Reading the interface of a minibinder and a sugar phosphate isomerase/epimerase family protein

Let's begin with an arginine near the start of the target chain, its long, positively charged side chain lying at one end of the binding site. The target is a sugar phosphate isomerase/epimerase family protein from Rhodobacterales, and its partner is a 90-residue minibinder. Every structure and verdict here comes from computation, with no affinity ever measured.

Here is the target: MTRSLSLAHLTFLHLSPRKLIHLAANSGFDAVGLRLTAVNDTTPSYPLMDDPGMMADTLGALLDTGIRVSDIEFVRLTPDFNPSAMAPFLEAGAKLGARYIVTAPYDTNLDRLSQNLARFAEIAAAYHLSPVLEFFPWTTVPNLSSALKIVDKTARDDISVLLDTLHFDRSDSSLKDIVGAPASRFPFLHLCDAEVPPIYGERAAAHCPRGTLDTG

And here is the starting binder: MDFPYIQLAPFRPEDDADPDDDDSFLQLSVERSESGGREIITVTIRFKLSNGERYIRRTTLEFEEDDDGDYVLVRIRIVTFPDLDADDDD

Computed backbone of the complex, before any changes:
């Protein structure tokens, strides 16, 4: 019944956390996701764990607006991922009151990916944070079924899958996998239009998920 | 499926808008309503592309209550159209 509308930092990466939080509040959102670590060298990030002044500004904005932090971003699960090195990131998430950590499957050894995800979840639990795993068609975890298999392999009940409508639509994913999994695996629906805006105007039905969410 | 968080990234600035240009984003709003037994959330973003053209994107989410009392997302509609009435000022 209760749901929160969250504004992803990705939408406005040029805005500081303070500015994003105020935009979210003024626009009618309930929460934000915050980009603490960069996806790559060319995109901005806001490493609050390393900047006490920016952290204070961010916490002040949260207090002033009542906006919550749904998630902190972005952890790449690579072959050399070291969960023990993540304490400052997790401490920042805890200070922000965040619930979820967005993680990405960049380890082609799927057993190691699952093991590192489980270790990370165990450490993150001490900070009241839970990983959500994304799937990407161009990785070795390309669809919902693959992501659920990785998460199930951890044997933990506190790891979830981030359901992104673009990645779901572009992958070999099925609504049956959503219905067949515990609801607790899907705390997060991420609505993304990552299509390069094409010829503008006639796109009304093109962004409706094709039968996956249309009828319920 | 009741999602505790619905997160929107309705526009990625690096796709066509200059992320360092404050004018590439003009307006964002959320409206909540109810119609025909559905809860409706409408998110509207006004934005400007690098070529100066202005657009409106409207995302409509519709929810219905299921037999267990949980609200289920049943429809997503995204419409993008030109902002031809650009006579108001930011």
């Amino acid at each position: 019944m209760t749901r929160s509308l969250s504004l992803a930092h990705l939408t406005f990466l040029h805005l500081s956390p303070r500015k994003l939080i105020h935009l979210a509040a003024n626009s009618g959102f309930d929460a934000v996701g915050l980009r603490l670590t960069a996806v790559n060298d060319t995109t901005p990030s806001y490493p609050l764990m390393d900047d006490p002044g920016m952290m204070a500004d961010t916490l002040g904005a949260l207090l002033d607006t009542g906006i919550r932090v749904s998630d902190i971003e972005f952890v790449r699960l690579t072959p050399d991922f070291n969960p023990s090195a993540m304490a400052p990131f997790l401490e920042a998430g805890a200070k922000l009151g965040a619930r979820y950590i967005v993680t990405a499957p960049y380890d082609t050894n799927l057993d190691r990916l699952s093991q590192n995800l489980a270790r990370f979840a165990e450490i993150a639990a001490a900070y009241h944070l839970s990983p959500v795993l994304e799937f990407f068609p161009w990785t070795t975890v390309p669809n919902l079924s693959s992501a659920l298999k990785i998460v199930d392999k951890t044997a933990r009940d506190d790891i979830s899958v981030l359901l992104d409508t673009l990645h779901f639509d572009r992958s070999d994913s099925s609504l049956k996998d959503i219905v067949g999994a515990p609801a607790s695996r899907f705390p997060f629906l991420h609505l993304c239009d990552a299509e390069v805006p094409p010829i503008y105007g006639e796109r009304a039905a093109a962004h409706c998920p094709r039968g996956t969410l249309d009828t319920g | 499926m009741d999602f505790p968080y619905i997160q929107l990234a309705p526009f990625r600035p690096e796709d066509d808008a200059d992320p360092d240009d404050d004018d590439s984003f003009l307006q964002l709003s959320v409206e909540r309503s109810e119609s025909g037994g559905r809860e409706i959330i409408t998110v509207t973003i006004r934005f400007k592309l690098s070529n100066g053209e202005r657009y409106i994107r409207r995302t409509t989410l519709e929810f219905e209550e299921d037999d267990d009392g949980d609200y289920v997302l049943v429809r997503i509609r995204i419409v993008t159209f030109p902002d031809l009435d650009a006579d108001d000022d930011d």

That arginine is the target's Arg3. Nearby, the binder's first strand runs between two target strands, hydrogen bonding to the backbone of residues 4 to 8 and 187 to 191. Mutations are always in the binder, and each variant is compared with the template, the best design so far.

We start with Met1Ile and Leu8Ile. The methionine rests against target Ile178, and the leucine against target Leu5, Phe29 and Leu191. The prediction comes out level, so the template stays. Both isoleucines keep those partners, plausibly because they offer similar hydrophobic bulk.

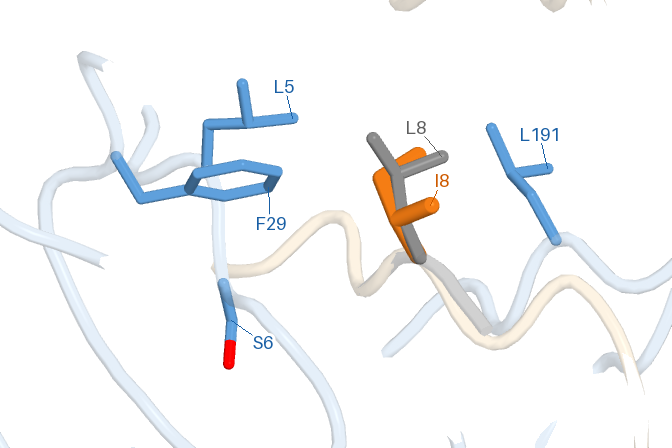
Leu8Ile with target Leu5, Ser6, Phe29 and Leu191, showing the old side chain in gray, the new one in orange and the target in blue. The close-ups each come from a single predicted structure, whose polar contacts are dashed; the text goes by what most predictions agree on, which may be fewer bonds.

Now take Arg57Trp with Phe63Arg. The arginine forms a salt bridge with target Asp193, and the phenylalanine lies against target Arg3. This variant underperforms badly in silico, with no reliable binding mode. Removing a charge pair and putting a positive charge near Arg3 could each be responsible.

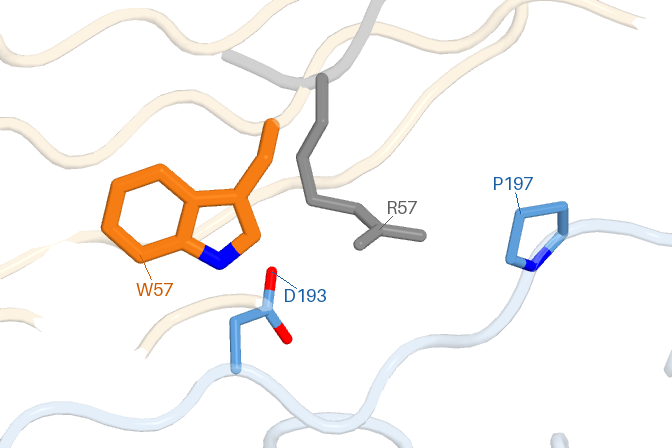
Arg57Trp with target Asp193 and Pro197.

Asp16Pro changes a loop residue with no lasting hold on the target. It is computed to be neutral. The proline makes no stable contact either, and although binder Asp22 gains a hydrogen bond to target His14, the template stands.

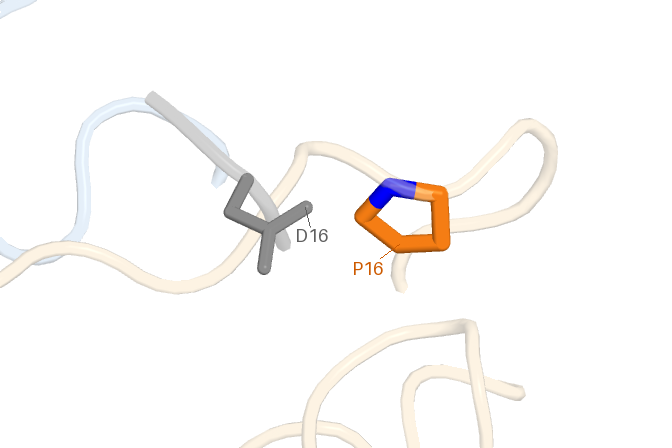
Asp16Pro, with the old binder overlaid on the new pose and no target residue near enough to draw.

Next come Met1Tyr, Leu28Phe and Ile76Val. Met1 touches target Ile178, Leu28 nestles among target Leu7, Phe12, Leu23, Ser27 and Phe29, and Ile76 grazes target Thr165, Leu191 and Leu213. The variant falls far behind in the prediction and cannot be placed with confidence. A ring might crowd the space around position 28, but the other mutations are suspects too.

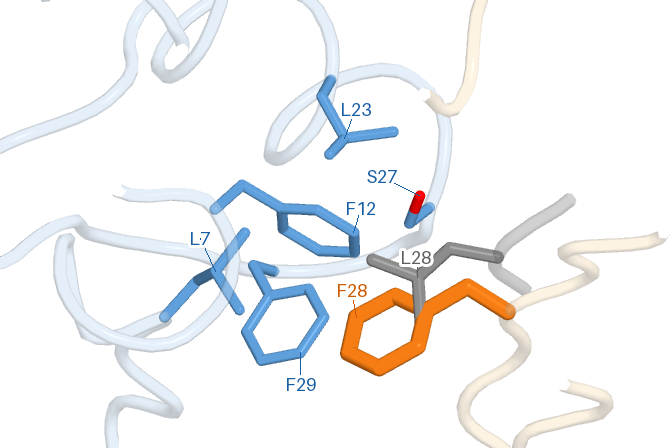
Leu28Phe with target Leu7, Phe12, Leu23, Ser27 and Phe29.

Consider Tyr5Leu with Phe81His. The tyrosine contacts target Ser4, Ser70, Tyr100 and Phe188, while Phe81 has no regular partner. No change in affinity is expected. Leucine keeps the backbone hydrogen bonds and most of the packing, and His81 stays unengaged, so position 5 seems not to need a ring.

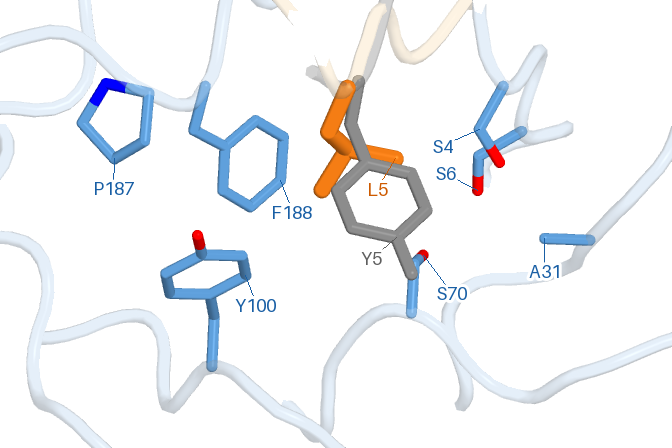
Tyr5Leu with target Ser4, Ser6, Ser70, Tyr100, Pro187 and Phe188.

Another variant combines Ser29Asp, Val30Leu and Thr80Met. Ser29 brushes target Ser27, and Thr80 has no stable contact. Val30 sits against target Leu5 and residues 27 to 29, with a backbone hydrogen bond to Ser27. The combination is computed to be unfavorable. Leu30 loses that bond, Asp29 finds no partner, and Met80 only skims target Pro197. A loosened second strand is one possible cause.

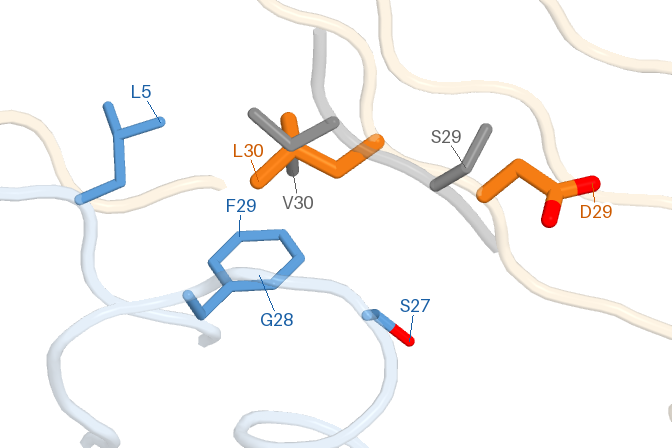
Val30Leu and Ser29Asp with target Leu5, Ser27, Gly28 and Phe29.

Now we have Tyr5Asn, Leu61Ile and Ile78Phe. Tyr5 lies beside target Tyr100 and Phe188, Leu61 meets target Leu191, and Ile78 makes no consistent contact. This variant outperforms the template in silico and replaces it. Asn5 hydrogen bonds to the backbone of target Pro187, Ile61 keeps Leu191, and Phe78 reaches target Asp193. Binder Asp2 also gains a salt bridge with target Arg3. The added contacts may explain the gain, though no single mutation can claim it.

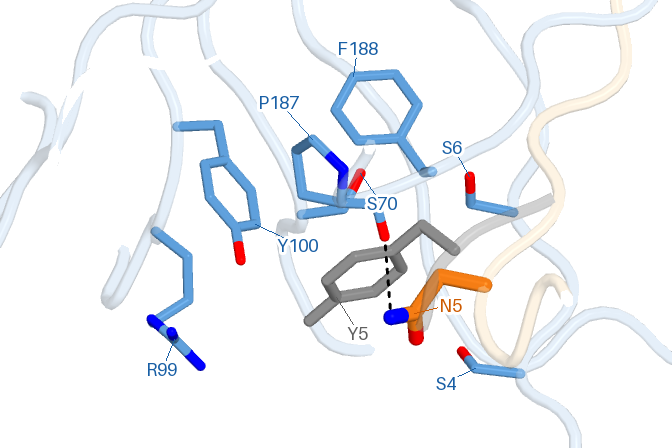
Tyr5Asn with target Ser4, Ser6, Ser70, Tyr100, Pro187 and Phe188.

Glu39Lys reverses the charge of a residue that touches target Met1 and forms a salt bridge with target Arg3. It is expected to reduce affinity sharply, and no dependable pose emerges. Most likely, attraction to the arginine has turned into repulsion.

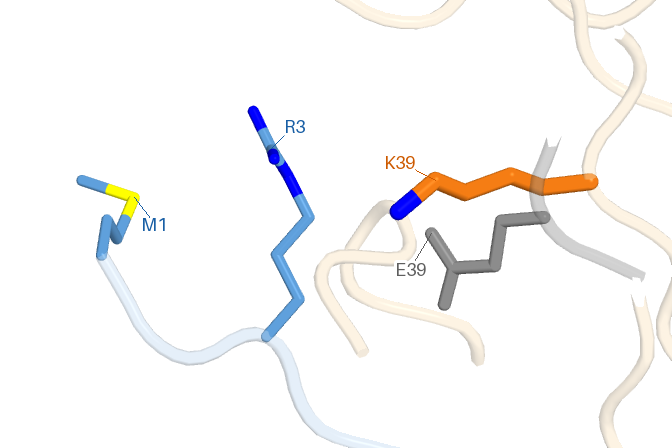
Glu39Lys with target Met1 and Arg3.

Pro10Gly alters the loop after the first strand, where proline lightly touches target Leu191 and Asp193. It comes out behind in the prediction. Glycine gains a backbone hydrogen bond with Asp193, while binder Arg32 loses its bond to target Gly28. Perhaps proline's stiffness is worth more than the new bond.

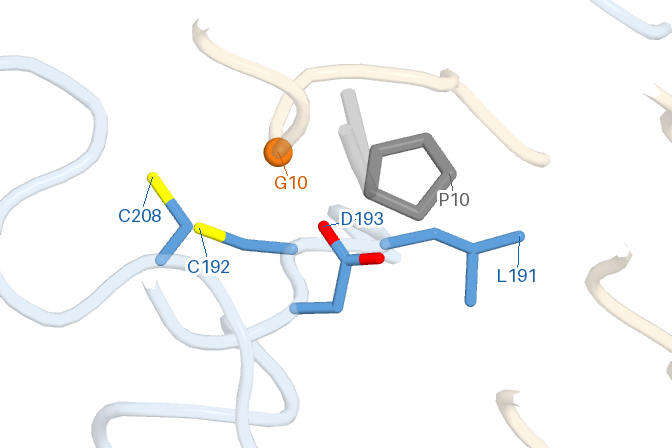
Pro10Gly with target Leu191, Cys192, Asp193 and Cys208.

Take Met1Asp, Phe11Pro and Phe78Gln together. Met1 now lies against target Ile178 and Phe186, Phe11 grazes target Thr11 and Asp193, and Phe78 leans on Asp193. The set is computed to be strongly unfavorable, leaving the complex poorly defined. Three hydrophobic side chains are replaced at once, and we cannot tell which loss matters most.

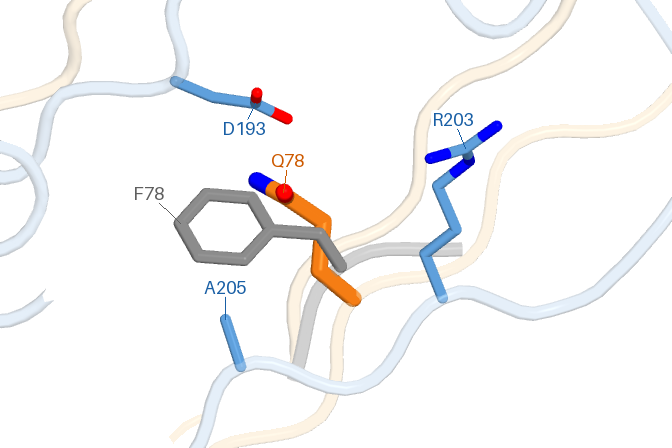
Phe78Gln overlaid on the template's pose, with target Asp193, Arg203 and Ala205.

Met1Asn comes with Val74Ile and Arg75Asn. The methionine contacts target Ile178 and Phe186, and the other two just reach target Leu213. In silico, the variant underperforms by a wide margin. None of the new residues holds a contact, and a polar amide may be a poor match for the methionine's oily patch.

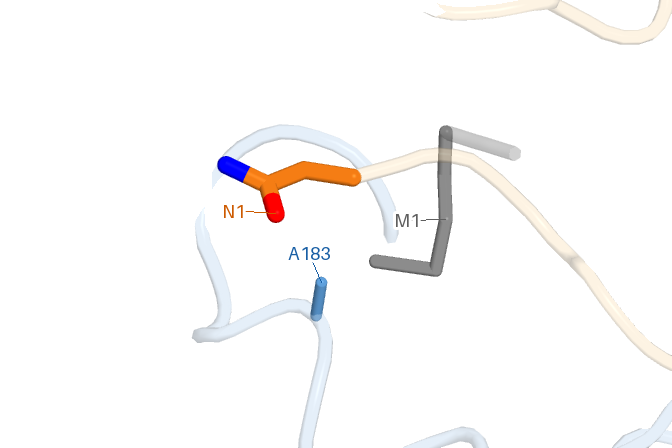
Met1Asn with target Ala183, the old binder overlaid on the new pose.

Met1Thr changes that same methionine, against target Ile178 and Phe186, on its own. It is expected to reduce affinity. Threonine only brushes Ile178 and loses Phe186. Since isoleucine was tolerated earlier, we can infer that this position favors a larger aliphatic side chain.

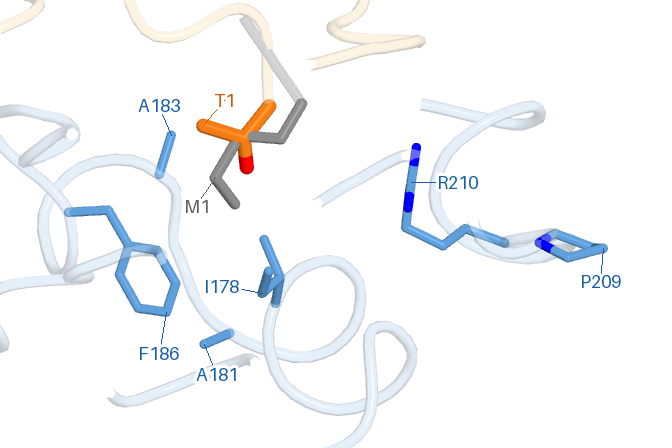
Met1Thr with target Ile178, Ala181, Ala183, Phe186, Pro209 and Arg210.

Phe63Gln replaces the ring lying against target Arg3. The prediction puts it behind the template. Glutamine hydrogen bonds to the arginine, but the pose shifts and binder Glu39 loses its salt bridge. An aromatic face may hold the arginine in place better than an amide can.

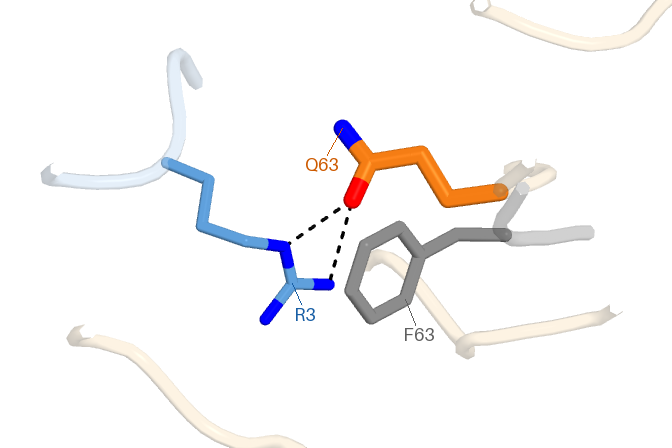
Phe63Gln with target Arg3.

Then there are Pro4Val, Ala9Lys and Ser29His. Pro4 and Ala9 make backbone hydrogen bonds with target Ser4 and Leu191 respectively, and Ser29 skims target Ser27. The trio is computed to be unfavorable. Val4 now meets target Leu5, Leu189 and Leu191, Lys9 reaches target Leu10 and Asp193, and His29 changes little. The first strand appears to have slipped along the target, costing binder Asp2 its salt bridge with Arg3.

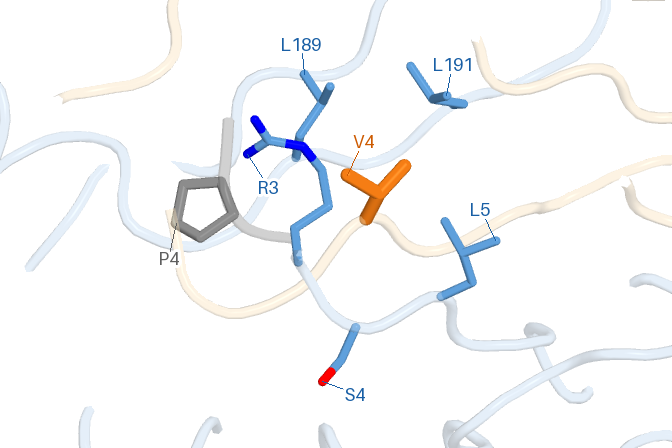
Pro4Val with target Arg3, Ser4, Leu5, Leu189 and Leu191, the old binder overlaid on the new pose.

Leu8Phe enlarges a first-strand residue that touches target Phe29 and Leu191. It is expected to enhance affinity, and becomes the template. The backbone hydrogen bonds remain, while the ring packs with target Leu7 and Phe29. It probably fills this hydrophobic space more fully than leucine or isoleucine.

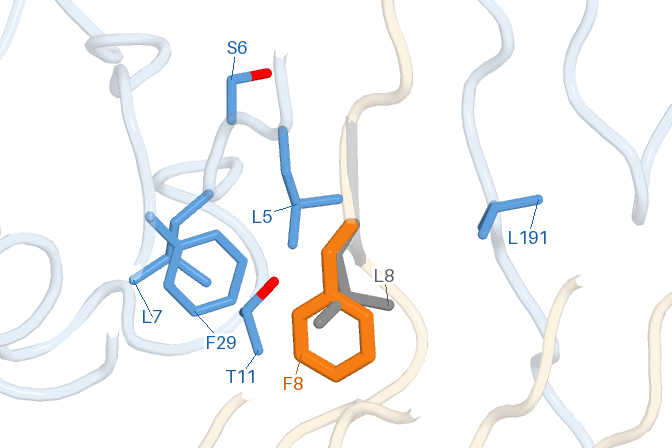
Leu8Phe with target Leu5, Ser6, Leu7, Thr11, Phe29 and Leu191.

Asn5Ile exchanges a residue that contacts target Phe188 and hydrogen bonds to the target's Pro187 backbone. The two designs tie in silico, and asparagine stays. Isoleucine touches target Ser70, Tyr100 and Phe188 and maintains the strand pairing, suggesting that the backbone matters more here than the side chain.

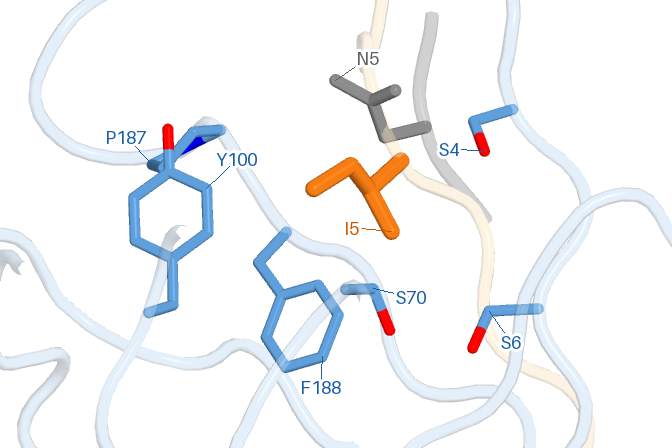
Asn5Ile with target Ser4, Ser6, Ser70, Tyr100, Pro187 and Phe188.

Arg12Gln is paired with Val74Thr. The arginine only grazes target Leu10 and residues 192 to 194, and the valine just reaches target Thr212. This variant comes out ahead in the prediction and takes over as the template. Gln12 settles against target Phe12, while Thr74 has no steady partner. That new packing may help, but neither mutation is tested alone.

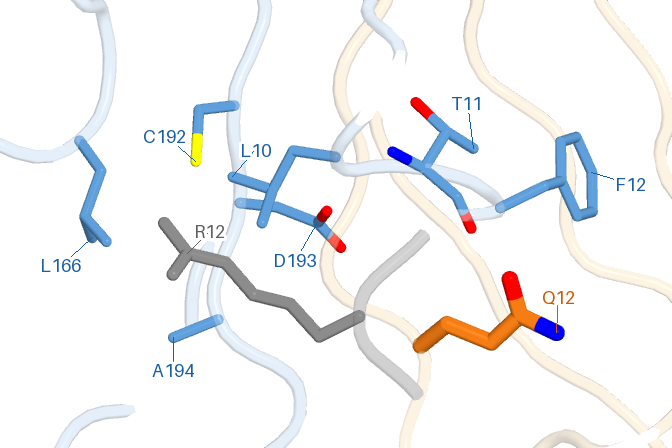
Arg12Gln with target Leu10, Thr11, Phe12, Cys192, Asp193 and Ala194.

Now consider Ile6Leu, Asp20Asn and Ile76Thr. Ile6 contacts target Leu5 and Leu191, Asp20 brushes target Lys19, and Ile76 rests on Leu191. Computed affinity is essentially unchanged, and the template is kept. Leu6 adds target Leu189, Asn20 loses its contact, and Thr76 retreats from Leu191, so small gains and losses may cancel.

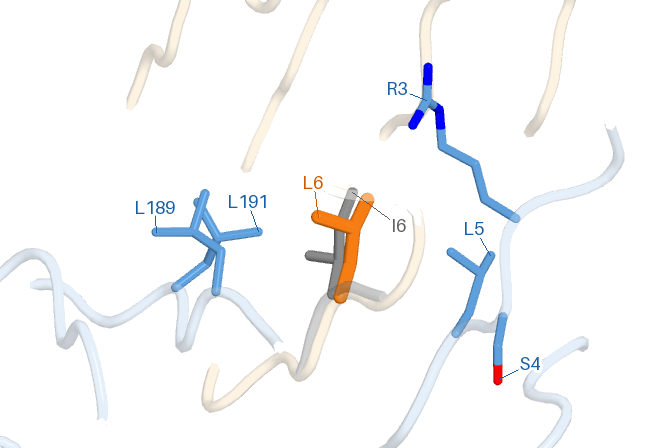
Ile6Leu with target Arg3, Ser4, Leu5, Leu189 and Leu191.

The best design overall therefore carries Tyr5Asn, Leu8Phe, Arg12Gln, Leu61Ile, Val74Thr and Ile78Phe. It far outperforms the starting binder in silico, with a confidently modelled interface.

Its sequence is: MDFPNIQFAPFQPEDDADPDDDDSFLQLSVERSESGGREIITVTIRFKLSNGERYIRRTTIEFEEDDDGDYVLTRIRFVTFPDLDADDDD

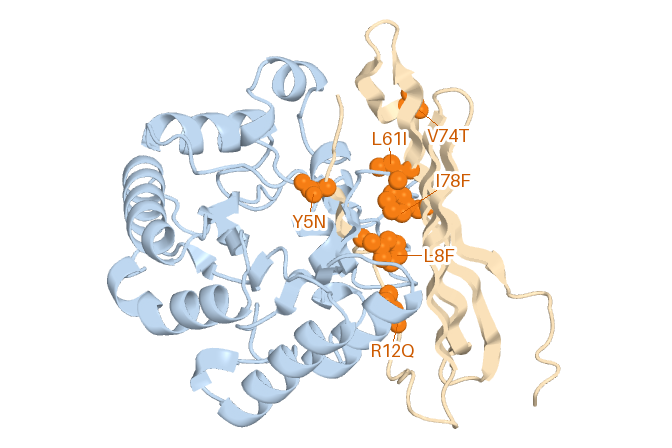
The final complex, with the target pale blue, the binder pale orange and the side chains that differ from the start as orange spheres.

So what does this target want? The predictions favor a binder strand paired in register with both target strands, with an aliphatic residue at binder position 6, phenylalanine at 8 and proline just beyond at 10. Binder Gln7 supplies hydrogen bonds to target Ser6, Ser70, Asp71 and His190, though it is never varied, while position 5 accepts several chemistries. Around target Arg3, the predictions favor an acid at binder position 39 and an aromatic ring at 63, and near target Ile178 a sizeable aliphatic residue at position 1.

Less certainly, since these change only alongside other mutations, they favor binder Leu28 and Val30 against the patch around target Phe29, Gln12 beside target Phe12, Ile61 on target Leu191, and Arg57 and Phe78 by target Asp193. They weigh against positive charge facing Arg3, a small polar residue at position 1, glycine at 10, and new contacts won at the expense of the strand pairing.